# Variants of a minibinder against an SRPBCC family protein

The target was an SRPBCC family protein, or possibly one domain of it. Its site combined largely hydrophobic helix and strand surfaces with a loop bearing acidic side chains.

Target sequence: MVKIRLSARVPAPVEDVYRHVTAFGEDGLLDEKIVHERYSEDIRLDGAEYVYTEDTRIYEDDPPQIITWKCSFDYPNQRVMRAVDSNWSHRTDTFHPDRGFTHWTVMWEIQDNFFRSLIKYFAYKVGTHRSLRRQVINPVIKHFEKGFQ

Starting minibinder (73 residues): QRPLKRSKKPILFGEVLYKAFLNPTVGFLELVGQYLGKEAYKEFHKRYPEAFNSAEAAVDAFEAAVAEVEANA

The predicted pose of the binder on its target:
Amino acid sequence: MVKIRLSARVPAPVEDVYRHVTAFGEDGLLDEKIVHERYSEDIRLDGAEYVYTEDTRIYEDDPPQIITWKCSFDYPNQRVMRAVDSNWSHRTDTFHPDRGFTHWTVMWEIQDNFFRSLIKYFAYKVGTHRSLRRQVINPVIKHFEKGFQ
Amino acid sequence: QRPLKRSKKPILFGEVLYKAFLNPTVGFLELVGQYLGKEAYKEFHKRYPEAFNSAEAAVDAFEAAVAEVEANA
Repeated sequence: MVKIRLSARVPAPVEDVYRHVTAFGEDGLLDEKIVHERYSEDIRLDGAEYVYTEDTRIYEDDPPQIITWKCSFDYPNQRVMRAVDSNWSHRTDTFHPDRGFTHWTVMWEIQDNFFRSLIKYFAYKVGTHRSLRRQVINPVIKHFEKGFQ
Repeated sequence: QRPLKRSKKPILFGEVLYKAFLNPTVGFLELVGQYLGKEAYKEFHKRYPEAFNSAEAAVDAFEAAVAEVEANA
């Protein structure tokens, strides 16, 4: 199991950060467009979890690479996402109030049964942390910093 | 049929792992694409169509591609 953890202190109340990051609020899924449609239109409630599919292919000419996500929401403190079909990925977002800021932590977990050769020779936490921070964390921070303008 | 050869560009493992957090099959395919480069990836697509069916098949195809490159080095 490979785990990557990033934390950020976001200049906004926990409810605002949670809504922006997850598109989920006190009364359920939001229609709010905060990052170019987070969940596919097929998202549906299945028991205690929401379920949706995503085509993750890199190249247009590749066959479709469909993944099924299951999400559970604990507004305004936690979201858990897991990839069902692959048994590979968990993402956990946690949100704690901190004197008018939010302490936001993201944890990614990947089962490394098929990635052992990658990790063995070439994987470094620094490069992965930098890429994930740039793609996931920084846009949220910038959104709220610009919103205070 | 041209032999597969390794790209001279460094592998950006941060991007490979990011893709693997989304889908492990796609993560291995990103690794293949970076390892071979664009033109050799087109040849890989033709030689190993099964690599797109599962993460296990993608790993097997990657290992076969690496072995082919190393045998011809």

All structures and binding effects described here were predicted by computation, and none was measured experimentally. Each mutant was built on and compared with the parent, the best design up to that point. Edits always refer to the binder.

## 1. A20M and P24F

The starting design had no reliable placement on the target, so the contacts of its A20 (helix 1) and P24 (helix 2) were unknown. Enlarging both gave a predicted loss. The mutant could not be placed either, leaving the loss unexplained.

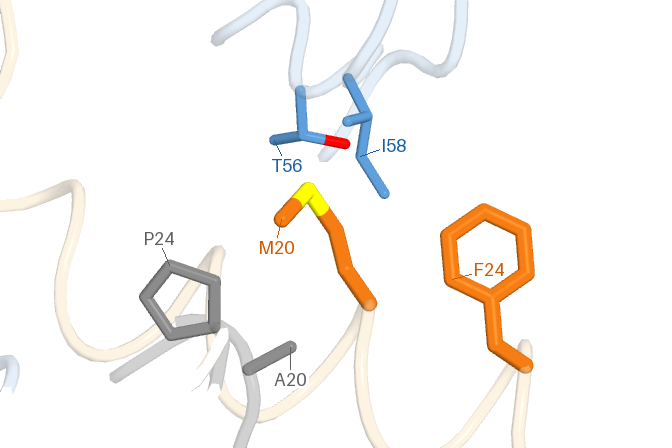
P24F and A20M near target T56 and I58, with the parent overlaid on the mutant's pose, old side chains in gray, new ones in orange and target residues in blue. Each close-up shows one of several predicted models, with close polar atoms joined by dashes; the text counts only contacts that most of the models share.

## 2. P24Y

Binder P24, with no assigned partners, was changed on its own to tyrosine. Predicted affinity decreased, and the pose stayed uncertain. Proline often suits the start of a helix, so its removal may have unsettled helix 2.

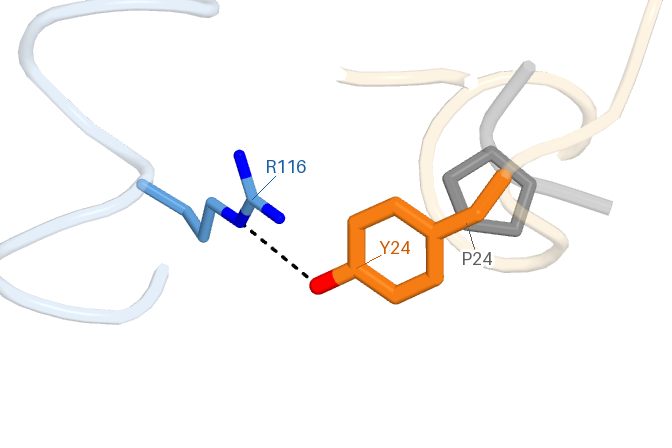
P24Y near target R116, with the parent superposed on the mutant's pose.

## 3. N23K and L31G

Loop residue N23 became lysine and L31 in helix 2 became glycine; neither had defined contacts. The mutant underperformed in silico and had no dependable binding mode. Glycine tends to destabilize helices, but the two effects could not be separated.

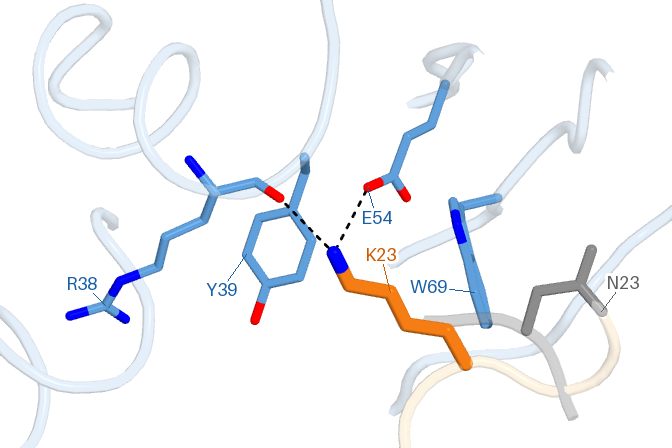
N23K near target R38, Y39, E54 and W69, with the parent overlaid on the mutant's pose.

## 4. L17Y and P24E

Tyrosine replaced L17 in helix 1 and glutamate replaced P24, both without known partners. The predicted effect was negative. The interface remained unresolved, although the result again fitted a structural role for the proline.

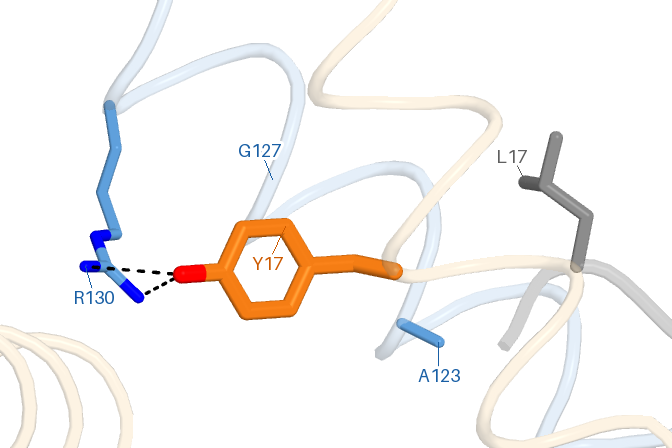
L17Y near target A123, G127 and R130, with the parent superposed on the mutant's pose.

## 5. L31F

Binder L31, whose contacts were undetermined, became phenylalanine, which is also hydrophobic but larger. Predicted affinity was lower, and no trustworthy pose emerged to show why.

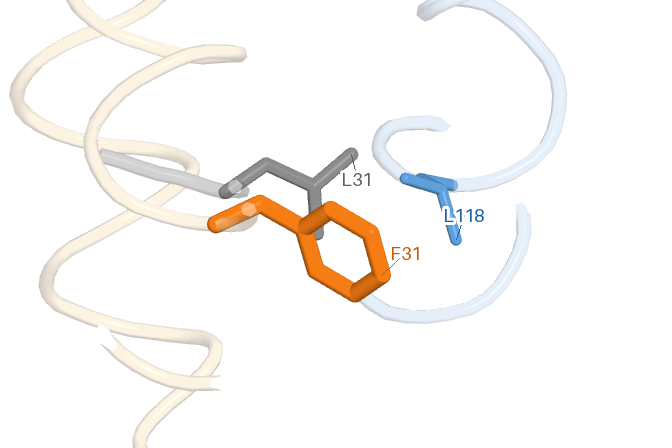
L31F beside target L118.

## 6. G14S and F52E

Serine replaced G14 in helix 1 and glutamate replaced F52 in helix 4, neither having established contacts. The pair produced a predicted loss. Placement was again uncertain, so neither the added hydroxyl nor the exchange of a ring for a charge could be blamed.

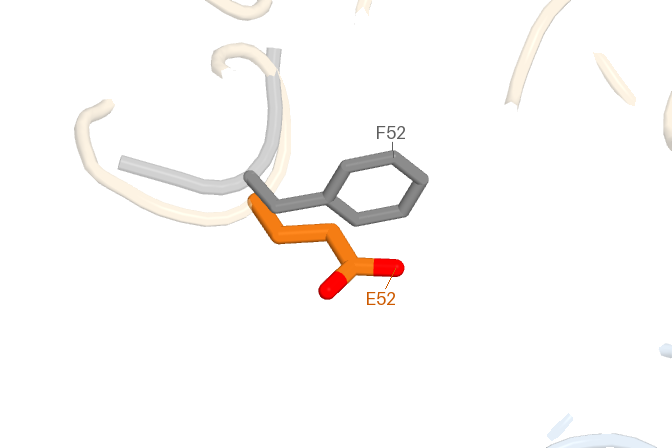
F52E, with the parent overlaid on the mutant's pose and no target residue close enough to draw.

## 7. G33F

G33 in helix 2, with no assignable contacts, received an aromatic side chain. Predicted affinity decreased, for reasons the poorly defined complex did not reveal. The starting design remained the parent.

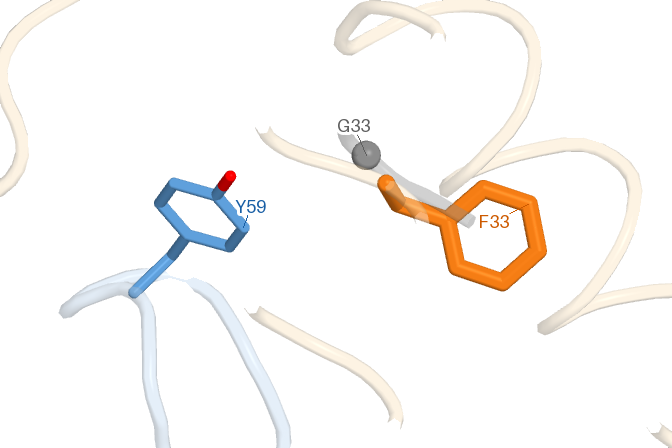
G33F beside target Y59.

## 8. F21L

F21 in helix 1, also without known partners, became the smaller, branched leucine. The predicted gain was large, and this mutant became the parent.

The binder now adopted a well-defined pose, with L21 nestled against target strand residues I4, W108 and I110 and helix residue L132. Leucine probably fitted this hydrophobic cluster better than a broad, rigid ring, allowing helix 1 to settle against the target.

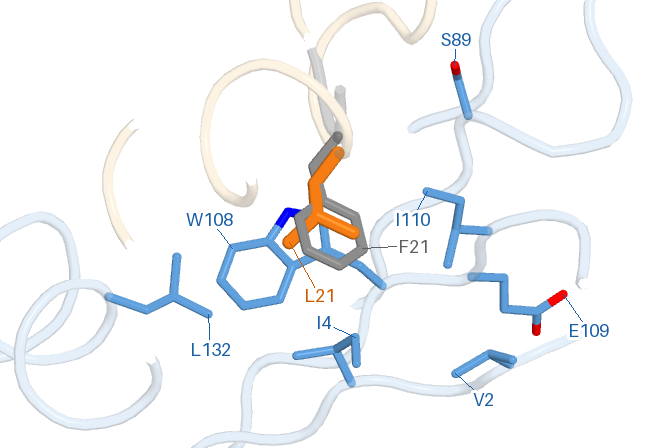
F21L among target V2, I4, S89, W108, E109, I110 and L132.

## 9. F13T and V26H

F13 in helix 1, which lay against target F122 and T128, became threonine. V26 in helix 2, which met target T56, I58 and Q65, became histidine. Predicted affinity was far lower, and the parent was kept.

The binder no longer had a reliable pose. Histidine may have been too large or polar for the valine's place against the target loop, although neither edit was isolated.

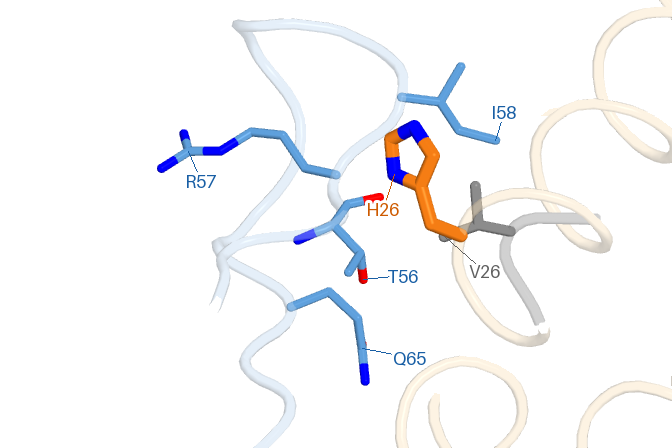
V26H near target T56, R57, I58 and Q65.

## 10. G33D

Aspartate replaced G33, which made no consistent contact with the target. A large predicted loss followed, and the edit was not kept. The pose became uncertain, so no contact explained why this parent tolerated the acidic side chain so poorly.

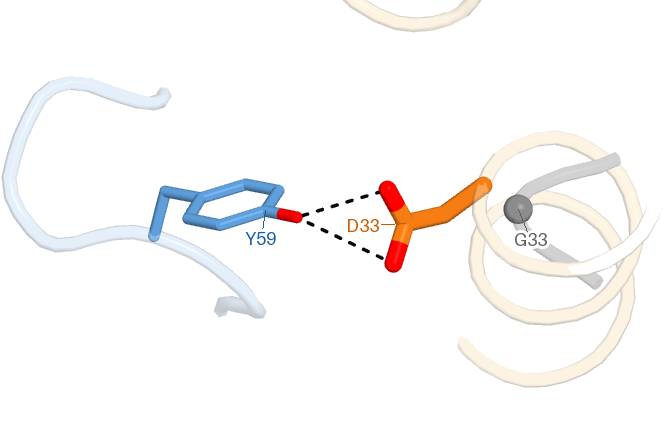
G33D beside target Y59.

## 11. F13A

Binder F13, resting on target F122 and T128, was trimmed to alanine. Predicted affinity was essentially unchanged, and the parent stood.

A13 reached the same partners, while binder V16 gained contact with target F122. The ring thus appeared dispensable, perhaps because neighboring packing compensated for it.

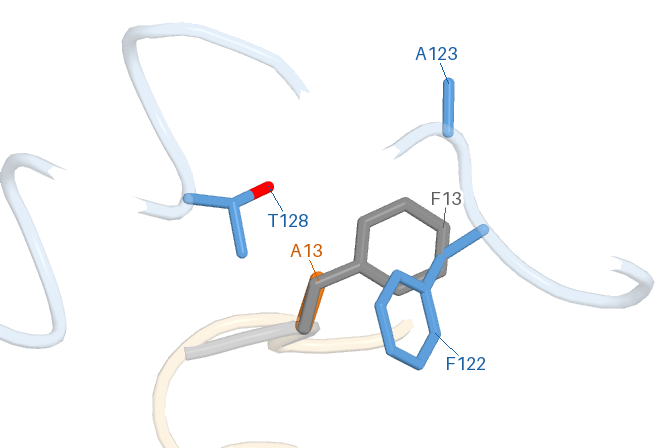
F13A near target F122, A123 and T128.

## 12. F13Y and H45R

F13, still against target F122 and T128, became tyrosine. H45 in helix 3, which only grazed target D61, D62 and P63, became arginine. The mutant outperformed the parent in silico, and both edits were carried forward.

Y13 lay against target Y121 and F122 and hydrogen-bonded to the Y121 backbone. R45 contacted target D61 and D62, forming a salt bridge with the latter. The backbone of binder G14 also gained a hydrogen bond to target Q135. Arginine is longer and more reliably charged than histidine, which plausibly suited the acidic loop, but either edit could have supplied the gain.

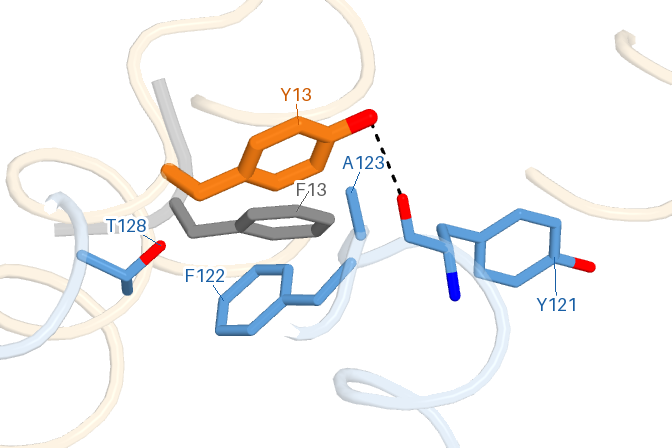
F13Y near target Y121, F122, A123 and T128.

## 13. V26W and E30M

In helix 2, tryptophan replaced V26, which touched target T56, I58 and Q65, and methionine replaced E30, which touched I58. The predicted effect was strongly negative, and neither edit was retained.

The mutant could not be placed with confidence. Together with mutant 9, this suggested limited room at binder position 26, although both mutants carried a second edit.

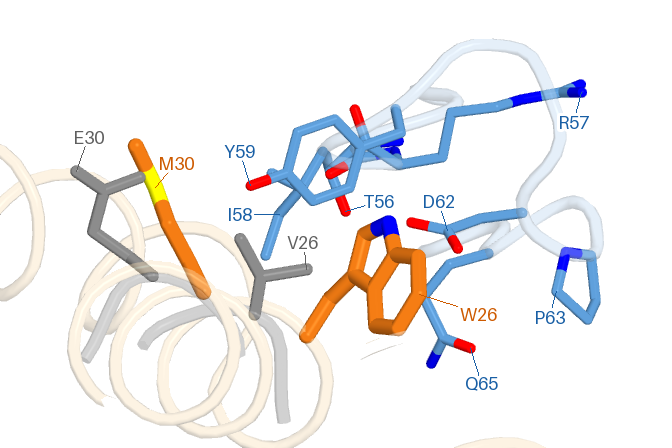
V26W and E30M near target T56, R57, I58, Y59, D62, P63 and Q65.

## 14. L12D and G33D

Aspartate replaced both loop residue L12, which had no persistent target contact, and G33, which in this parent brushed target Y59. Predicted affinity increased, making this mutant the parent.

D12 hydrogen-bonded to target S131, while D33 lay against target Y59 and hydrogen-bonded to it. Binder E15, N23 and K38 gained contacts with target Q135, T56 and Y59, respectively. Binder Y13 lost both its packing and its hydrogen bond with target Y121.

G33D alone had caused a large predicted loss in mutant 10, so its effect probably depended on context. L12D or the inherited F13Y and H45R may have favored a pose that accommodated the carboxylate, but the contributions were not separated.

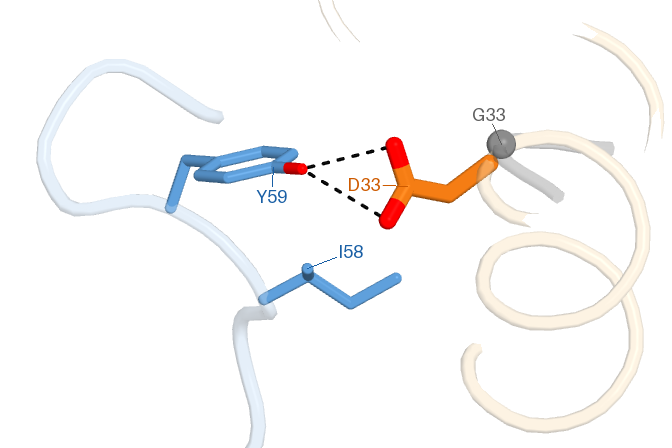
G33D near target I58 and Y59.

## 15. L21F and E30F

Phenylalanine replaced L21, seated against target I4, W108, I110 and L132, and E30, now only marginally in contact with target I58. Predicted affinity decreased sharply, and the parent was unchanged.

F21 kept the same partners and added a backbone hydrogen bond to target S89, while F30 rested on target I58. However, binder E15, L17 and Y18 lost their contacts with target Q135, I4 and L132, respectively. The ring at position 21 probably disturbed the seating of helix 1, consistent with mutant 8, though E30F may have contributed.

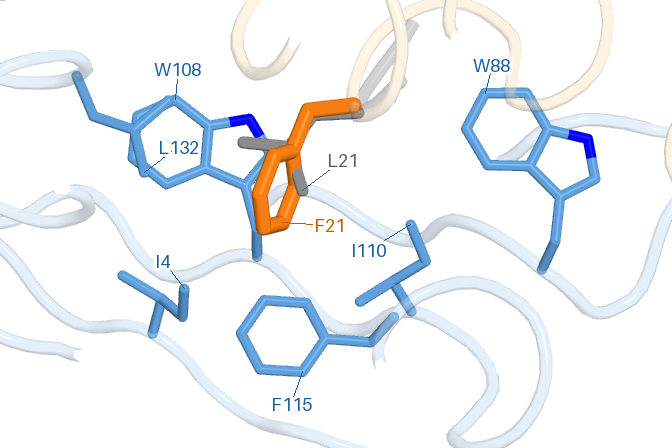
L21F among target I4, W88, W108, I110, F115 and L132.

## 16. L21K and L31W

L21, in the same hydrophobic cluster, became lysine, and L31, which scarcely reached target Y121, became tryptophan. The mutant underperformed in silico by a wide margin and was not carried forward.

K21 retained target I4, W108 and I110 and made a backbone hydrogen bond to S89, but lost L132. W31 met target L118 and Y121, and binder A20 and F28 gained contact with target F114. The cost of placing a charge among nonpolar side chains may have outweighed this extra packing, although the effect of L31W alone was unknown.

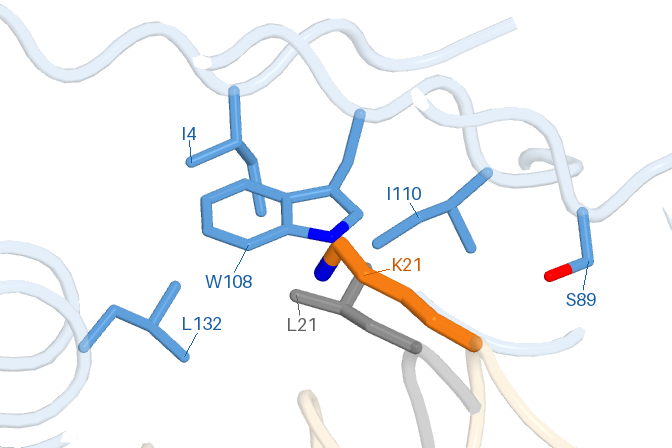
L21K among target I4, S89, W108, I110 and L132.

## Final design and target preferences

Mutant 14 was the best overall. It carried L12D, F13Y, F21L, G33D and H45R, and its predicted affinity was far higher than that of the starting design.

Final sequence: QRPLKRSKKPIDYGEVLYKALLNPTVGFLELVDQYLGKEAYKEFRKRYPEAFNSAEAAVDAFEAAVAEVEANA

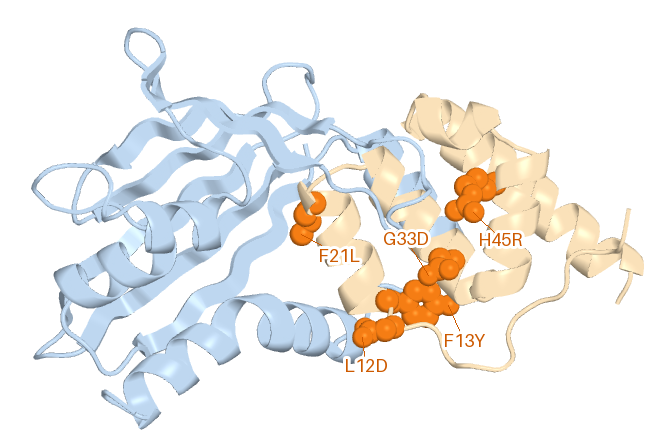
The final complex, with the target in pale blue, the binder in pale orange and side chains that differ from the start as orange spheres.

The predictions most clearly favored leucine at binder position 21, against target I4, W108, I110 and L132. Binder L17 and Y18 extended this hydrophobic face, while P24 lay against target W88 and F114. Position 13, beside target F122, was more permissive and accommodated alanine, phenylalanine or tyrosine.

Along the target's acidic loop, the favored design had a compact valine at position 26 and an arginine at 45, which formed salt bridges with target D61 and D62 in the final model. Aspartates at binder positions 12 and 33 supplied hydrogen bonds to target S131 and Y59, although D33 was favored only alongside other edits.

The predictions argued against phenylalanine at position 21 and, less directly because the edits were paired, against lysine there or bulky rings at 26. Replacing binder P24 or L31 was never favored, though most of that evidence came from uncertain poses. Overall, the models preferred a well-fitted hydrophobic center bordered by matched polar groups to added bulk.